# Substitutions in an antibody Fv against a DUF1918 protein

The target is a DUF1918 domain-containing protein from Actinomycetota. Its modelled binding site combines largely hydrophobic strand residues, neighbouring loops and several charged side chains.

Target sequence: MRAEVGDRIVLKGPVLGEHGRDGEILEVRGAGGEPPYVVRWSDTGVLTLIFPGPDAVIHHYRRHLTKAGS

Starting Fv: VH: EVQLVQSGAEVKKPGSSVKVSCKASGGSIRYYAFSWVRQAPGQGLEWMGAIVLGYGSINYAQKFQGRVTITADESTSTAYMELSSLRSEDTAVYYCARGKGYSMIIGYWGQGTLVTVSS VL: NFMLTQPHSVSESPGKTVTISCTRSSGITERFQVQWYQQRPGSAPTTVIYENSKRPSGVPDRFSGSIDSSSNSASLTISGLKTEDEADYYCQSFLISDGIHVFGGGTKLTVL

Here is the predicted structure of the unmutated complex.
Amino acid sequence: MRAEVGDRIVLKGPVLGEHGRDGEILEVRGAGGEPPYVVRWSDTGVLTLIFPGPDAVIHHYRRHLTKAGS
Amino acid sequence: EVQLVQSGAEVKKPGSSVKVSCKASGGSIRYYAFSWVRQAPGQGLEWMGAIVLGYGSINYAQKFQGRVTITADESTSTAYMELSSLRSEDTAVYYCARGKGYSMIIGYWGQGTLVTVSS
Amino acid sequence: NFMLTQPHSVSESPGKTVTISCTRSSGITERFQVQWYQQRPGSAPTTVIYENSKRPSGVPDRFSGSIDSSSNSASLTISGLKTEDEADYYCQSFLISDGIHVFGGGTKLTVL
């Protein structure tokens, strides 16, 4: 698993009724973009250190602004 | 739901070691944080350290550095805490705890294991 | 390392509201964040609040948490007190920089 600062991480809810959550990766502490990550959760704004498992999904940040006709 | 079942109470002599086990239900433990927290009689909770097996991450509280070893065995879904050079002050209930999701924030607690250190 | 300070005991009558404070020692620049645990006599602790104010599934909404970043303080508030709320309550925090966790000294809640 690899991520960069600014990427979003998504954790799916567990089977037994806990909701999934998502957050912004503020720090990458592993070599080569590997975990652990410092994440700011969108629902609480709290920072946590996350060691994501294989079911976590990284959504890579992309700039959406491009000049027309450049 | 996750259940954490710890090994039974132990009576130990000063200078010996103890190894407490914590078996987790609910599948692989590889990517979850397991913490160890102790409570001496009549005292508060004291964090000892934590492991995340899948990333080789192990952290110990400074007070226990050099005496505590925290390990895990994925094949048996079991975390372990070993405390060496035992003293009477180490008499306590030892709890294992598992992180909520993939965080270090405790979501689940074991039932506790009493370790009594006496001559 | 830092310390978390809690009152040693609090008491209040059934049906009333109690607030338990938790104050972090000075000199820490990381944002204060807190978890709360309940421990009934003879039992393992259980999590009642995490990430300052979230309740785990099964924890009644009469338990609430708040944080005051300007004073390095947090509060656990229990409204509509019931006799079963009589327990020890611990705050806990950690620093992301070193991964070290600290518990407060605990507060004994008596429901009279």
């Amino acid at each position: 698993m690899r991520a960069e600062v600014g990427d979003r991480i998504v954790l799916k809810g567990p089977v037994l009724g806990e909701h999934g959550r998502d957050g912004e990766i503020l720090e990458v502490r592993g070599a080569g973009g590997e975990p652990p990550y410092v994440v700011r959760w969108s629902d609480t704004g709290v920072l946590t250190l996350i060691f994501p498992g294989p079911d976590a999904v990284i959504h890579h940040y992309r700039r959406h602004l491009t000049k027309a006709g450049s | 739901e996750v259940q954490l079942v710890q090994s039974g109470a132990e009576v130990k002599k000063p200078g010996s070691s103890v190894k407490v086990s914590c078996k987790a239900s609910g599948g692989s433990i590889r990517y979850y944080a397991f913490s160890w927290v102790r409570q001496a009689p009549g005292q508060g909770l004291e964090w000892m350290g934590a492991i995340v097996l899948g990333y080789g991450s192990i952290n110990y509280a400074q007070k226990f550095q050099g005496r505590v070893t925290i390990t895990a065995d994925e094949s048996t879904s079991t975390a372990y805490m070993e405390l060496s050079s035992l003293r009477s002050e180490d008499t306590a209930v030892y709890y294992c705890a598992r992180g909520k999701g993939y965080s270090m924030i405790i979501g689940y607690w074991g039932q506790g294991t009493l370790v009594t250190v006496s001559s | 390392n830092f310390m978390l300070t809690q009152p040693h005991s609090v008491s209040e009558s059934p049906g009333k509201t109690v607030t338990i404070s938790c104050t972090r020692s000075s000199g820490i620049t990381e944002r204060f964040q807190v978890q709360w645990y309940q421990q009934r006599p003879g039992s393992a602790p259980t999590t009642v609040i995490y990430e300052n104010s979230k309740r785990p599934s099964g924890v009644p909404d009469r338990f609430s948490g708040s944080i005051d970043s300007s004073s390095n303080s947090a509060s656990l508030t229990i409204s509509g007190l019931k006799t079963e709320d009589e327990a020890d309550y611990y705050c806990q925090s950690f620093l992301i920089s070193d991964g070290i966790h600290v518990f407060g000294g605990g507060t004994k809640l008596t429901v009279l």

All structures and effects described here come from computation, and none has been measured in an experiment. Binder residues carry the prefix VH or VL, while unprefixed residues belong to the target. Numbering runs sequentially along each chain and follows no antibody scheme.

In the starting design, VH covers the target loop from F51 to D55, and VL lies against V38, V46 and L47 and reaches R21 and D43. Each mutant is made from the running best and compared with it.

## Mutant 1: VH G99->A

Problem: Would VH G99->A likely compromise the binder's hold on the target?

Solution: Unlikely; the hold is predicted to tighten. Neither glycine nor alanine makes a lasting target contact at this CDR-H3 position, so direct contacts do not explain the gain. Alanine allows fewer backbone conformations and may steady the loop. Elsewhere, a close approach between the negative charges of VL E51 and D43 disappears. This mutant becomes the running best.

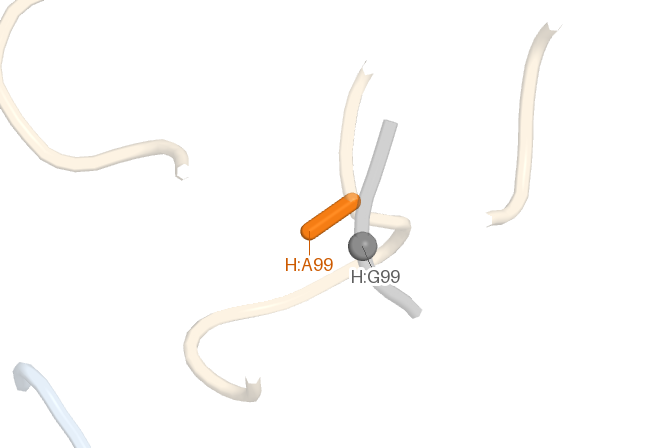
VH G99->A, with the old residue in gray and the new in orange; target residues, blue in close-ups, are too distant to appear here. The close-ups each come from a single predicted structure, whose polar contacts are dashed; the text follows the consensus of the predictions, so the two can differ.

## Mutant 2: VL I96->G

Problem: Does VL I96->G bring about stronger predicted binding than that of the running best?

Solution: No, predicted binding weakens sharply. In CDR-L3, the isoleucine rests against V38 and L47, and its backbone hydrogen-bonds to R29. Glycine keeps none of these contacts, and the binder shifts on the target. A new salt bridge between VL D98 and R29 appears to be poor compensation for losing a hydrophobic anchor. The substitution is dropped.

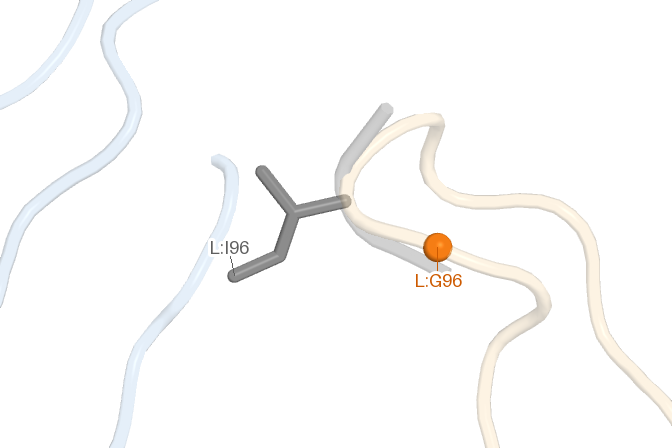
VL I96->G, with the old binder overlaid on the new pose and no target residue near enough to draw.

## Mutant 3: VL E51->M

Problem: Does VL E51->M reduce the binder's computed affinity for the target?

Solution: Yes, computed affinity falls steeply. This CDR-L2 glutamate forms a salt bridge with R21. Methionine has a similar reach but no charge, so losing that pairing is a plausible cause. The mutant cannot be placed reliably on the target, which leaves its contacts unknown. VL E51 stays.

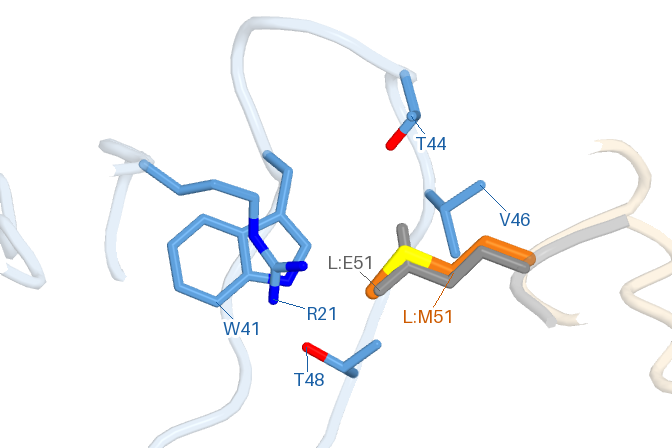
VL E51->M, shown with target residues R21, W41, T44, V46 and T48.

## Mutant 4: VH Y55->F + VL K54->H

Problem: Would VH Y55->F + VL K54->H likely loosen the binder's hold?

Solution: Yes, the modelled hold loosens. In CDR-H2, phenylalanine preserves the tyrosine's packing against P35, F51 and P52, but lacks the hydroxyl that bonds to the P52 backbone. In CDR-L2, histidine touches T44, giving up both the lysine's salt bridge with D43 and its unfavorable closeness to R21. VL E51 also comes near D43 again. Either lost polar bond could contribute, and neither substitution is kept.

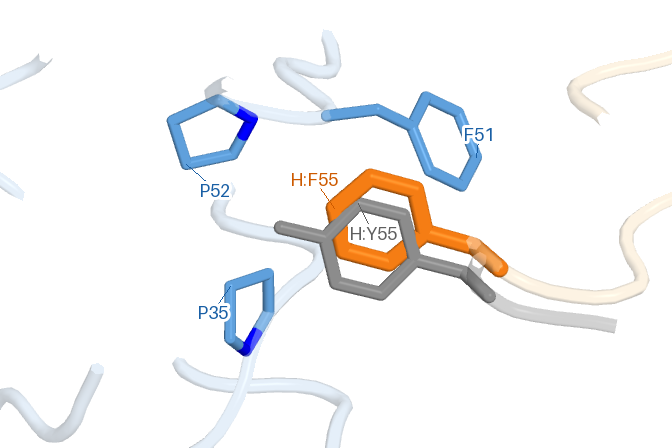
VH Y55->F, shown with target residues P35, F51 and P52.

## Mutant 5: VH K100->I + VL R31->E

Problem: Is VH K100->I + VL R31->E expected to bind more strongly than the running best?

Solution: Yes, stronger binding is predicted. The CDR-H3 lysine lies against L16, whereas isoleucine reaches both V15 and L16, a nonpolar pair suited to its hydrocarbon side chain. In CDR-L1, an arginine that only grazes G45 gives way to a glutamate that forms a salt bridge with R40. Both changes make chemical sense, but they arrive together, so neither takes sole credit. Both enter the running best.

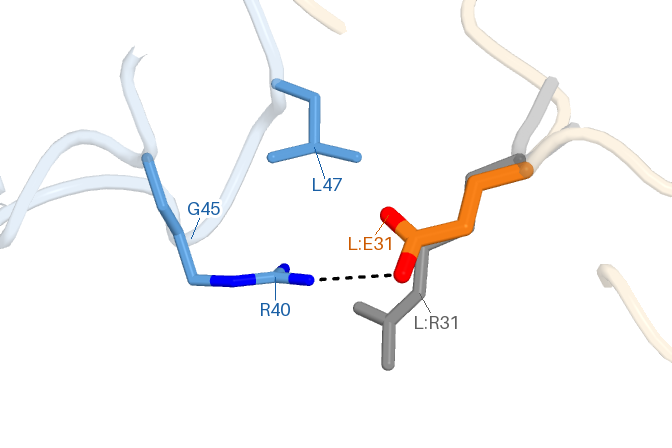
VL R31->E, shown with target residues R40, G45 and L47.

## Mutant 6: VH I100->W + VH S103->N

Problem: Does VH I100->W + VH S103->N lower predicted affinity?

Solution: Yes, predicted affinity drops. Tryptophan keeps the isoleucine's contact with L16 but loses V15. Further along CDR-H3, asparagine only brushes T48, L49 and I50, as serine does. The broad ring may fit the nonpolar pair less well, although a cost from asparagine cannot be excluded. The running best is unchanged.

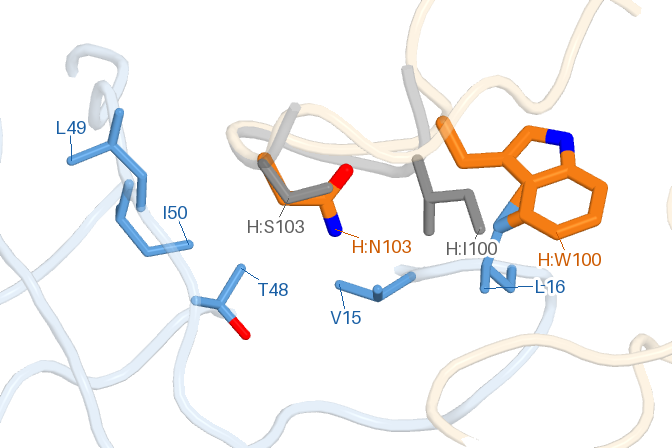
VH I100->W + VH S103->N, shown with target residues V15, L16, T48, L49 and I50.

## Mutant 7: VH F34->Y + VL E31->R

Problem: Would VH F34->Y + VL E31->R likely compromise the hold on the target?

Solution: Unlikely; the predicted hold stays about the same. Neither ring at VH 34, in CDR-H1, makes a persistent target contact. Restoring arginine at VL 31 trades the R40 salt bridge for a glancing contact with G45, while VL I96 gains contact with T48. The bridge therefore seems dispensable, unless the other changes mask its loss. The running best retains VH F34 and VL E31.

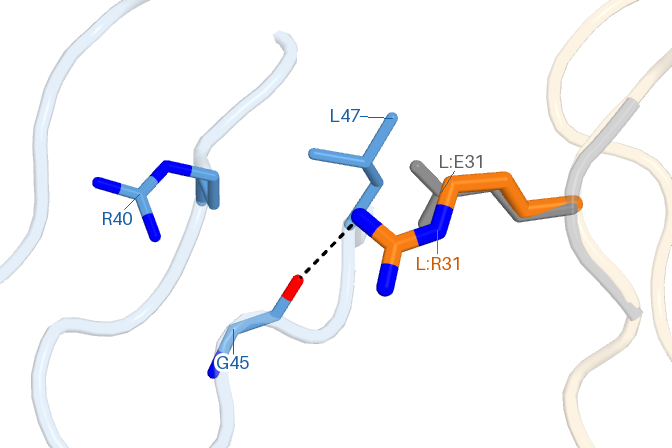
VL E31->R, shown with target residues R40, G45 and L47.

## Mutant 8: VH I105->Y

Problem: Does VH I105->Y bring about stronger modelled binding?

Solution: No; modelled binding roughly matches the running best. This CDR-H3 isoleucine just reaches T48, and the larger tyrosine skims W41, V46 and T48 without settling against them. Elsewhere, VH I100 gains P14 and VL I96 gains T48, while VH Y102 loses L11 and VL K54 loses T44. These changes may cancel out. The substitution is not kept.

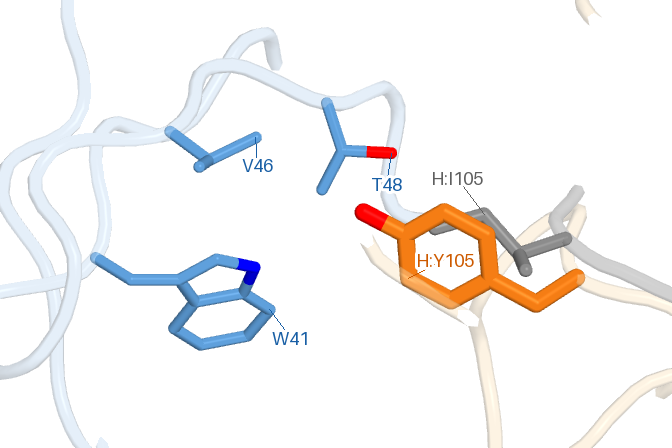
VH I105->Y, shown with target residues W41, V46 and T48.

## Mutant 9: VH Y102->P + VL I96->Y

Problem: Does VH Y102->P + VL I96->Y reduce the expected affinity?

Solution: Yes, the expected affinity is lower. From CDR-H3, VH Y102 contacts L11, F51, P52, G53 and D55, hydrogen-bonds to D55 and pairs backbone to backbone with F51. Proline keeps the backbone bond but packs only against L11 and I50. Tyrosine at VL 96 preserves the isoleucine's contacts with R29, V38 and L47. This points to VH 102 as the likelier cause, without isolating it. Both substitutions are dropped.

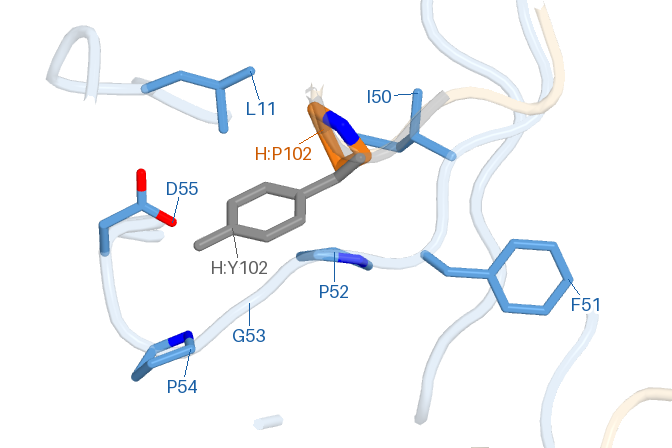
VH Y102->P, shown with target residues L11 and I50 through D55.

## Mutant 10: VH I105->T

Problem: Would VH I105->T likely weaken the binder's grip?

Solution: Unlikely; the computed grip is about the same. Isoleucine makes only marginal contact with T48, and the smaller, more polar threonine has no consistent target partner. Together with the tyrosine mutant, this suggests that the position contributes little to the interface. VH I105 remains.

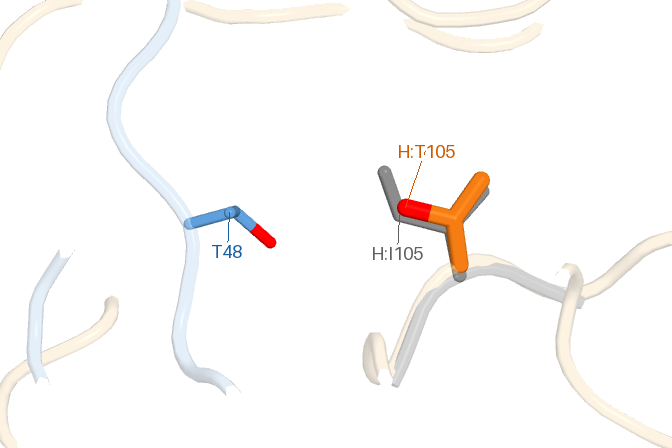
VH I105->T, shown with target residue T48.

## Mutant 11: VL K54->W + VL P56->I

Problem: Does VL K54->W + VL P56->I give stronger predicted binding than the running best?

Solution: No; predicted binding is about level. In the running best, VL K54 forms salt bridges with E18 and D43 and touches T44, but sits near the positive R21. Tryptophan replaces these mixed charge interactions with packing against D43 and T44. Also in CDR-L2, isoleucine loses the proline's contact with L16, while in CDR-L3 VL I96 picks up T48. Gains and losses may balance, and the pair is not carried forward.

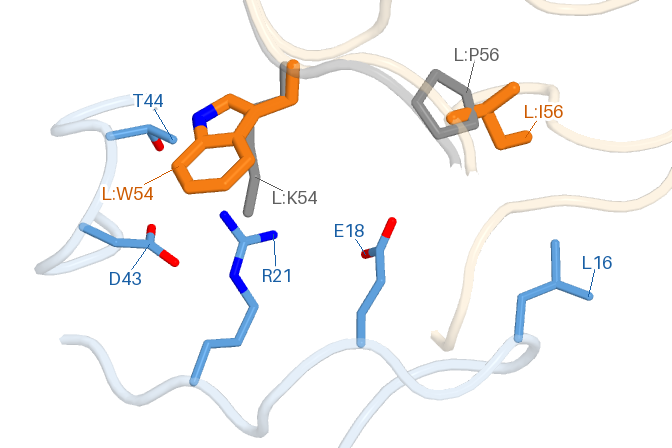
VL K54->W + VL P56->I, shown with target residues L16, E18, R21, D43 and T44.

## Mutant 12: VH Y102->N + VL I96->D

Problem: Does VH Y102->N + VL I96->D reduce modelled affinity?

Solution: Yes, modelled affinity falls greatly. Asparagine retains the backbone bond with F51 and packing against F51 and P52, but loses L11, G53 and D55. Aspartate at VL 96 loses the contacts with R29, V38 and L47, although VL S97 now touches V38. A charged group probably suits this greasy patch poorly, but two anchors change at once and their shares cannot be separated. Neither substitution is kept.

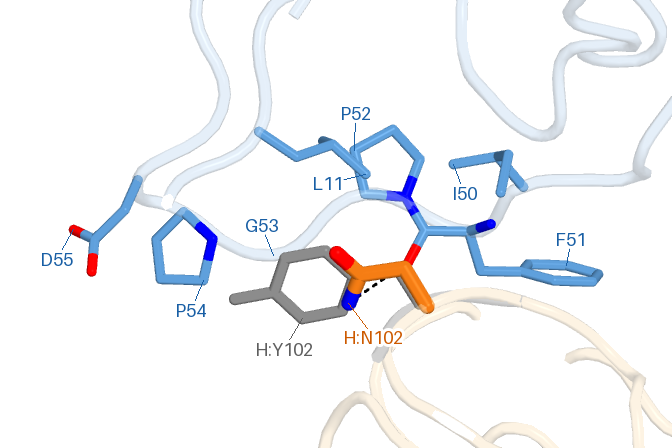
VH Y102->N, shown with target residues L11 and I50 through D55.

## Mutant 13: VL Q33->I

Problem: Would VL Q33->I likely compromise the binder's hold?

Solution: Unlikely; the hold is expected to stay much the same. This CDR-L1 glutamine rests against V46 and hydrogen-bonds to the L47 backbone. Isoleucine cannot make that bond, but packs against both V46 and L47, which may offset the loss. The running best keeps glutamine.

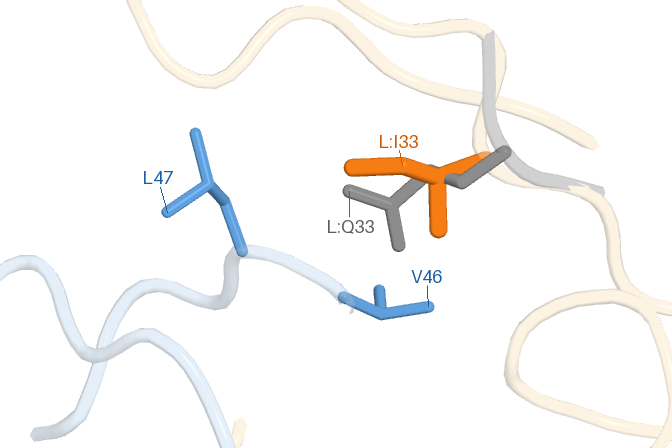
VL Q33->I, shown with target residues V46 and L47.

## Mutant 14: VL E51->L

Problem: Does VL E51->L bring about stronger computed binding?

Solution: No, computed binding is far weaker. Despite lying near the negative D43, glutamate pairs with R21, hydrogen-bonds to T44 and contacts V46. Leucine scarcely reaches R21, and the binder moves. VL E30 gains contacts with L47 and VL F94 with L49, but VH Y31 loses G53, and VH Y102 loses L11 and its backbone bond with F51. As with methionine, the result suggests that the glutamate's polar bonds help position the whole Fv. The substitution is dropped.

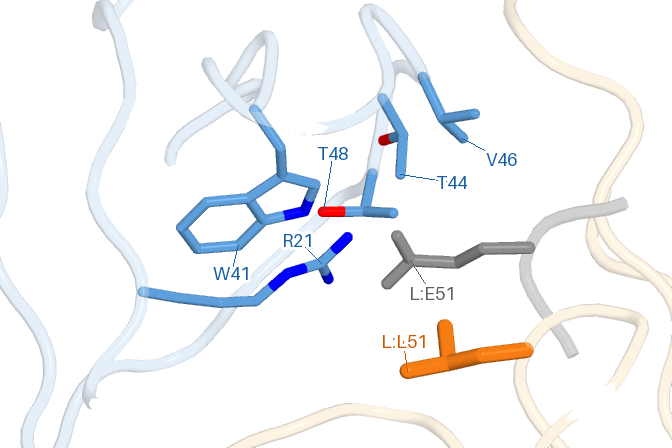
VL E51->L, shown with target residues R21, W41, T44, V46 and T48.

## Mutant 15: VL K54->L + VL G99->I

Problem: Does VL K54->L + VL G99->I reduce predicted affinity?

Solution: No, predicted affinity rises. Leucine keeps the T44 contact, shedding both the salt bridges with E18 and D43 and the repulsion from R21. In CDR-L3, isoleucine packs against L49 where glycine has no stable contact, and VL I96 extends its contacts to T48 and L49. Wider hydrophobic coverage of the strand may explain the gain, though neither substitution is tested alone. Both are carried forward.

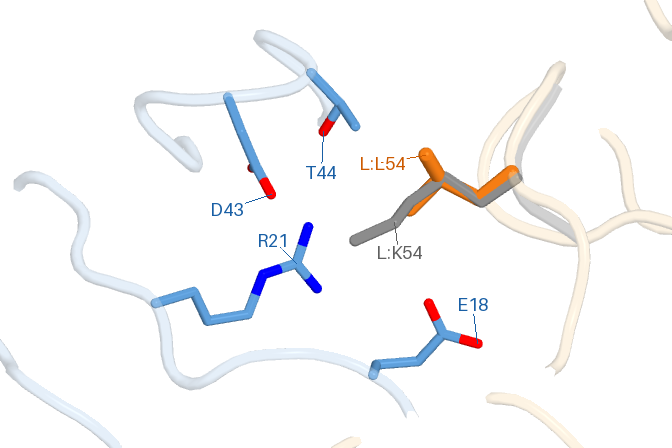
VL K54->L, shown with target residues E18, R21, D43 and T44.

## VH G99->A + VH K100->I + VL R31->E + VL K54->L + VL G99->I

Mutant 15, which carries these five substitutions, is the best design overall. Its predicted binding is far stronger than that of the start, and its interface is modelled with confidence.

Final Fv: VH: EVQLVQSGAEVKKPGSSVKVSCKASGGSIRYYAFSWVRQAPGQGLEWMGAIVLGYGSINYAQKFQGRVTITADESTSTAYMELSSLRSEDTAVYYCARAIGYSMIIGYWGQGTLVTVSS VL: NFMLTQPHSVSESPGKTVTISCTRSSGITEEFQVQWYQQRPGSAPTTVIYENSLRPSGVPDRFSGSIDSSSNSASLTISGLKTEDEADYYCQSFLISDIIHVFGGGTKLTVL

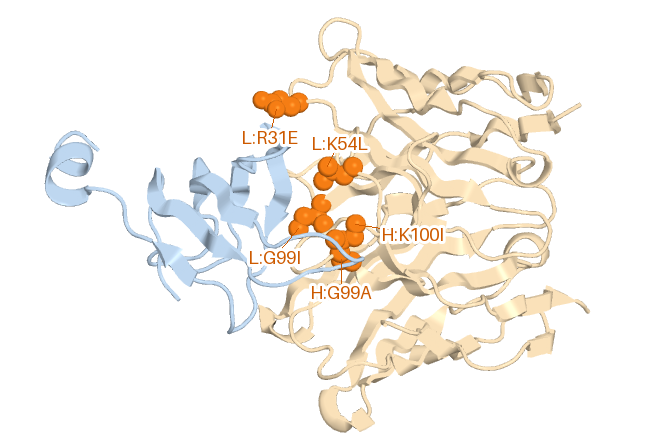
The whole final complex, with the target in pale blue, the binder in pale orange and side chains that differ from the start as orange spheres.

## What this target wants from a binder

The predictions favor three anchors. VL 51 calls for glutamate to meet R21 and T44. VL 96 calls for a substantial hydrophobic side chain, such as isoleucine, against V38 and L47. VH 102 appears to prefer tyrosine, spanning L11 and the F51 to D55 loop, although that evidence comes only from paired substitutions.

Around these anchors, the favored design has alanine at VH 99. Paired substitutions also support, less directly, tyrosine at VH 55 beside P52, isoleucine at VH 100 near L16, leucine at VL 54 against T44 and isoleucine at VL 99 against L49. VH 105 and VL 33 tolerate the replacements tried, and the salt bridges from VL 31 and VL 54 appear optional.

The predictions argue against a nonpolar residue at VL 51, glycine or aspartate at VL 96, and a small side chain at VH 102. Overall, they favor broad hydrophobic coverage of the V46 to L49 strand and aromatic packing around F51, with the salt bridge to R21 intact.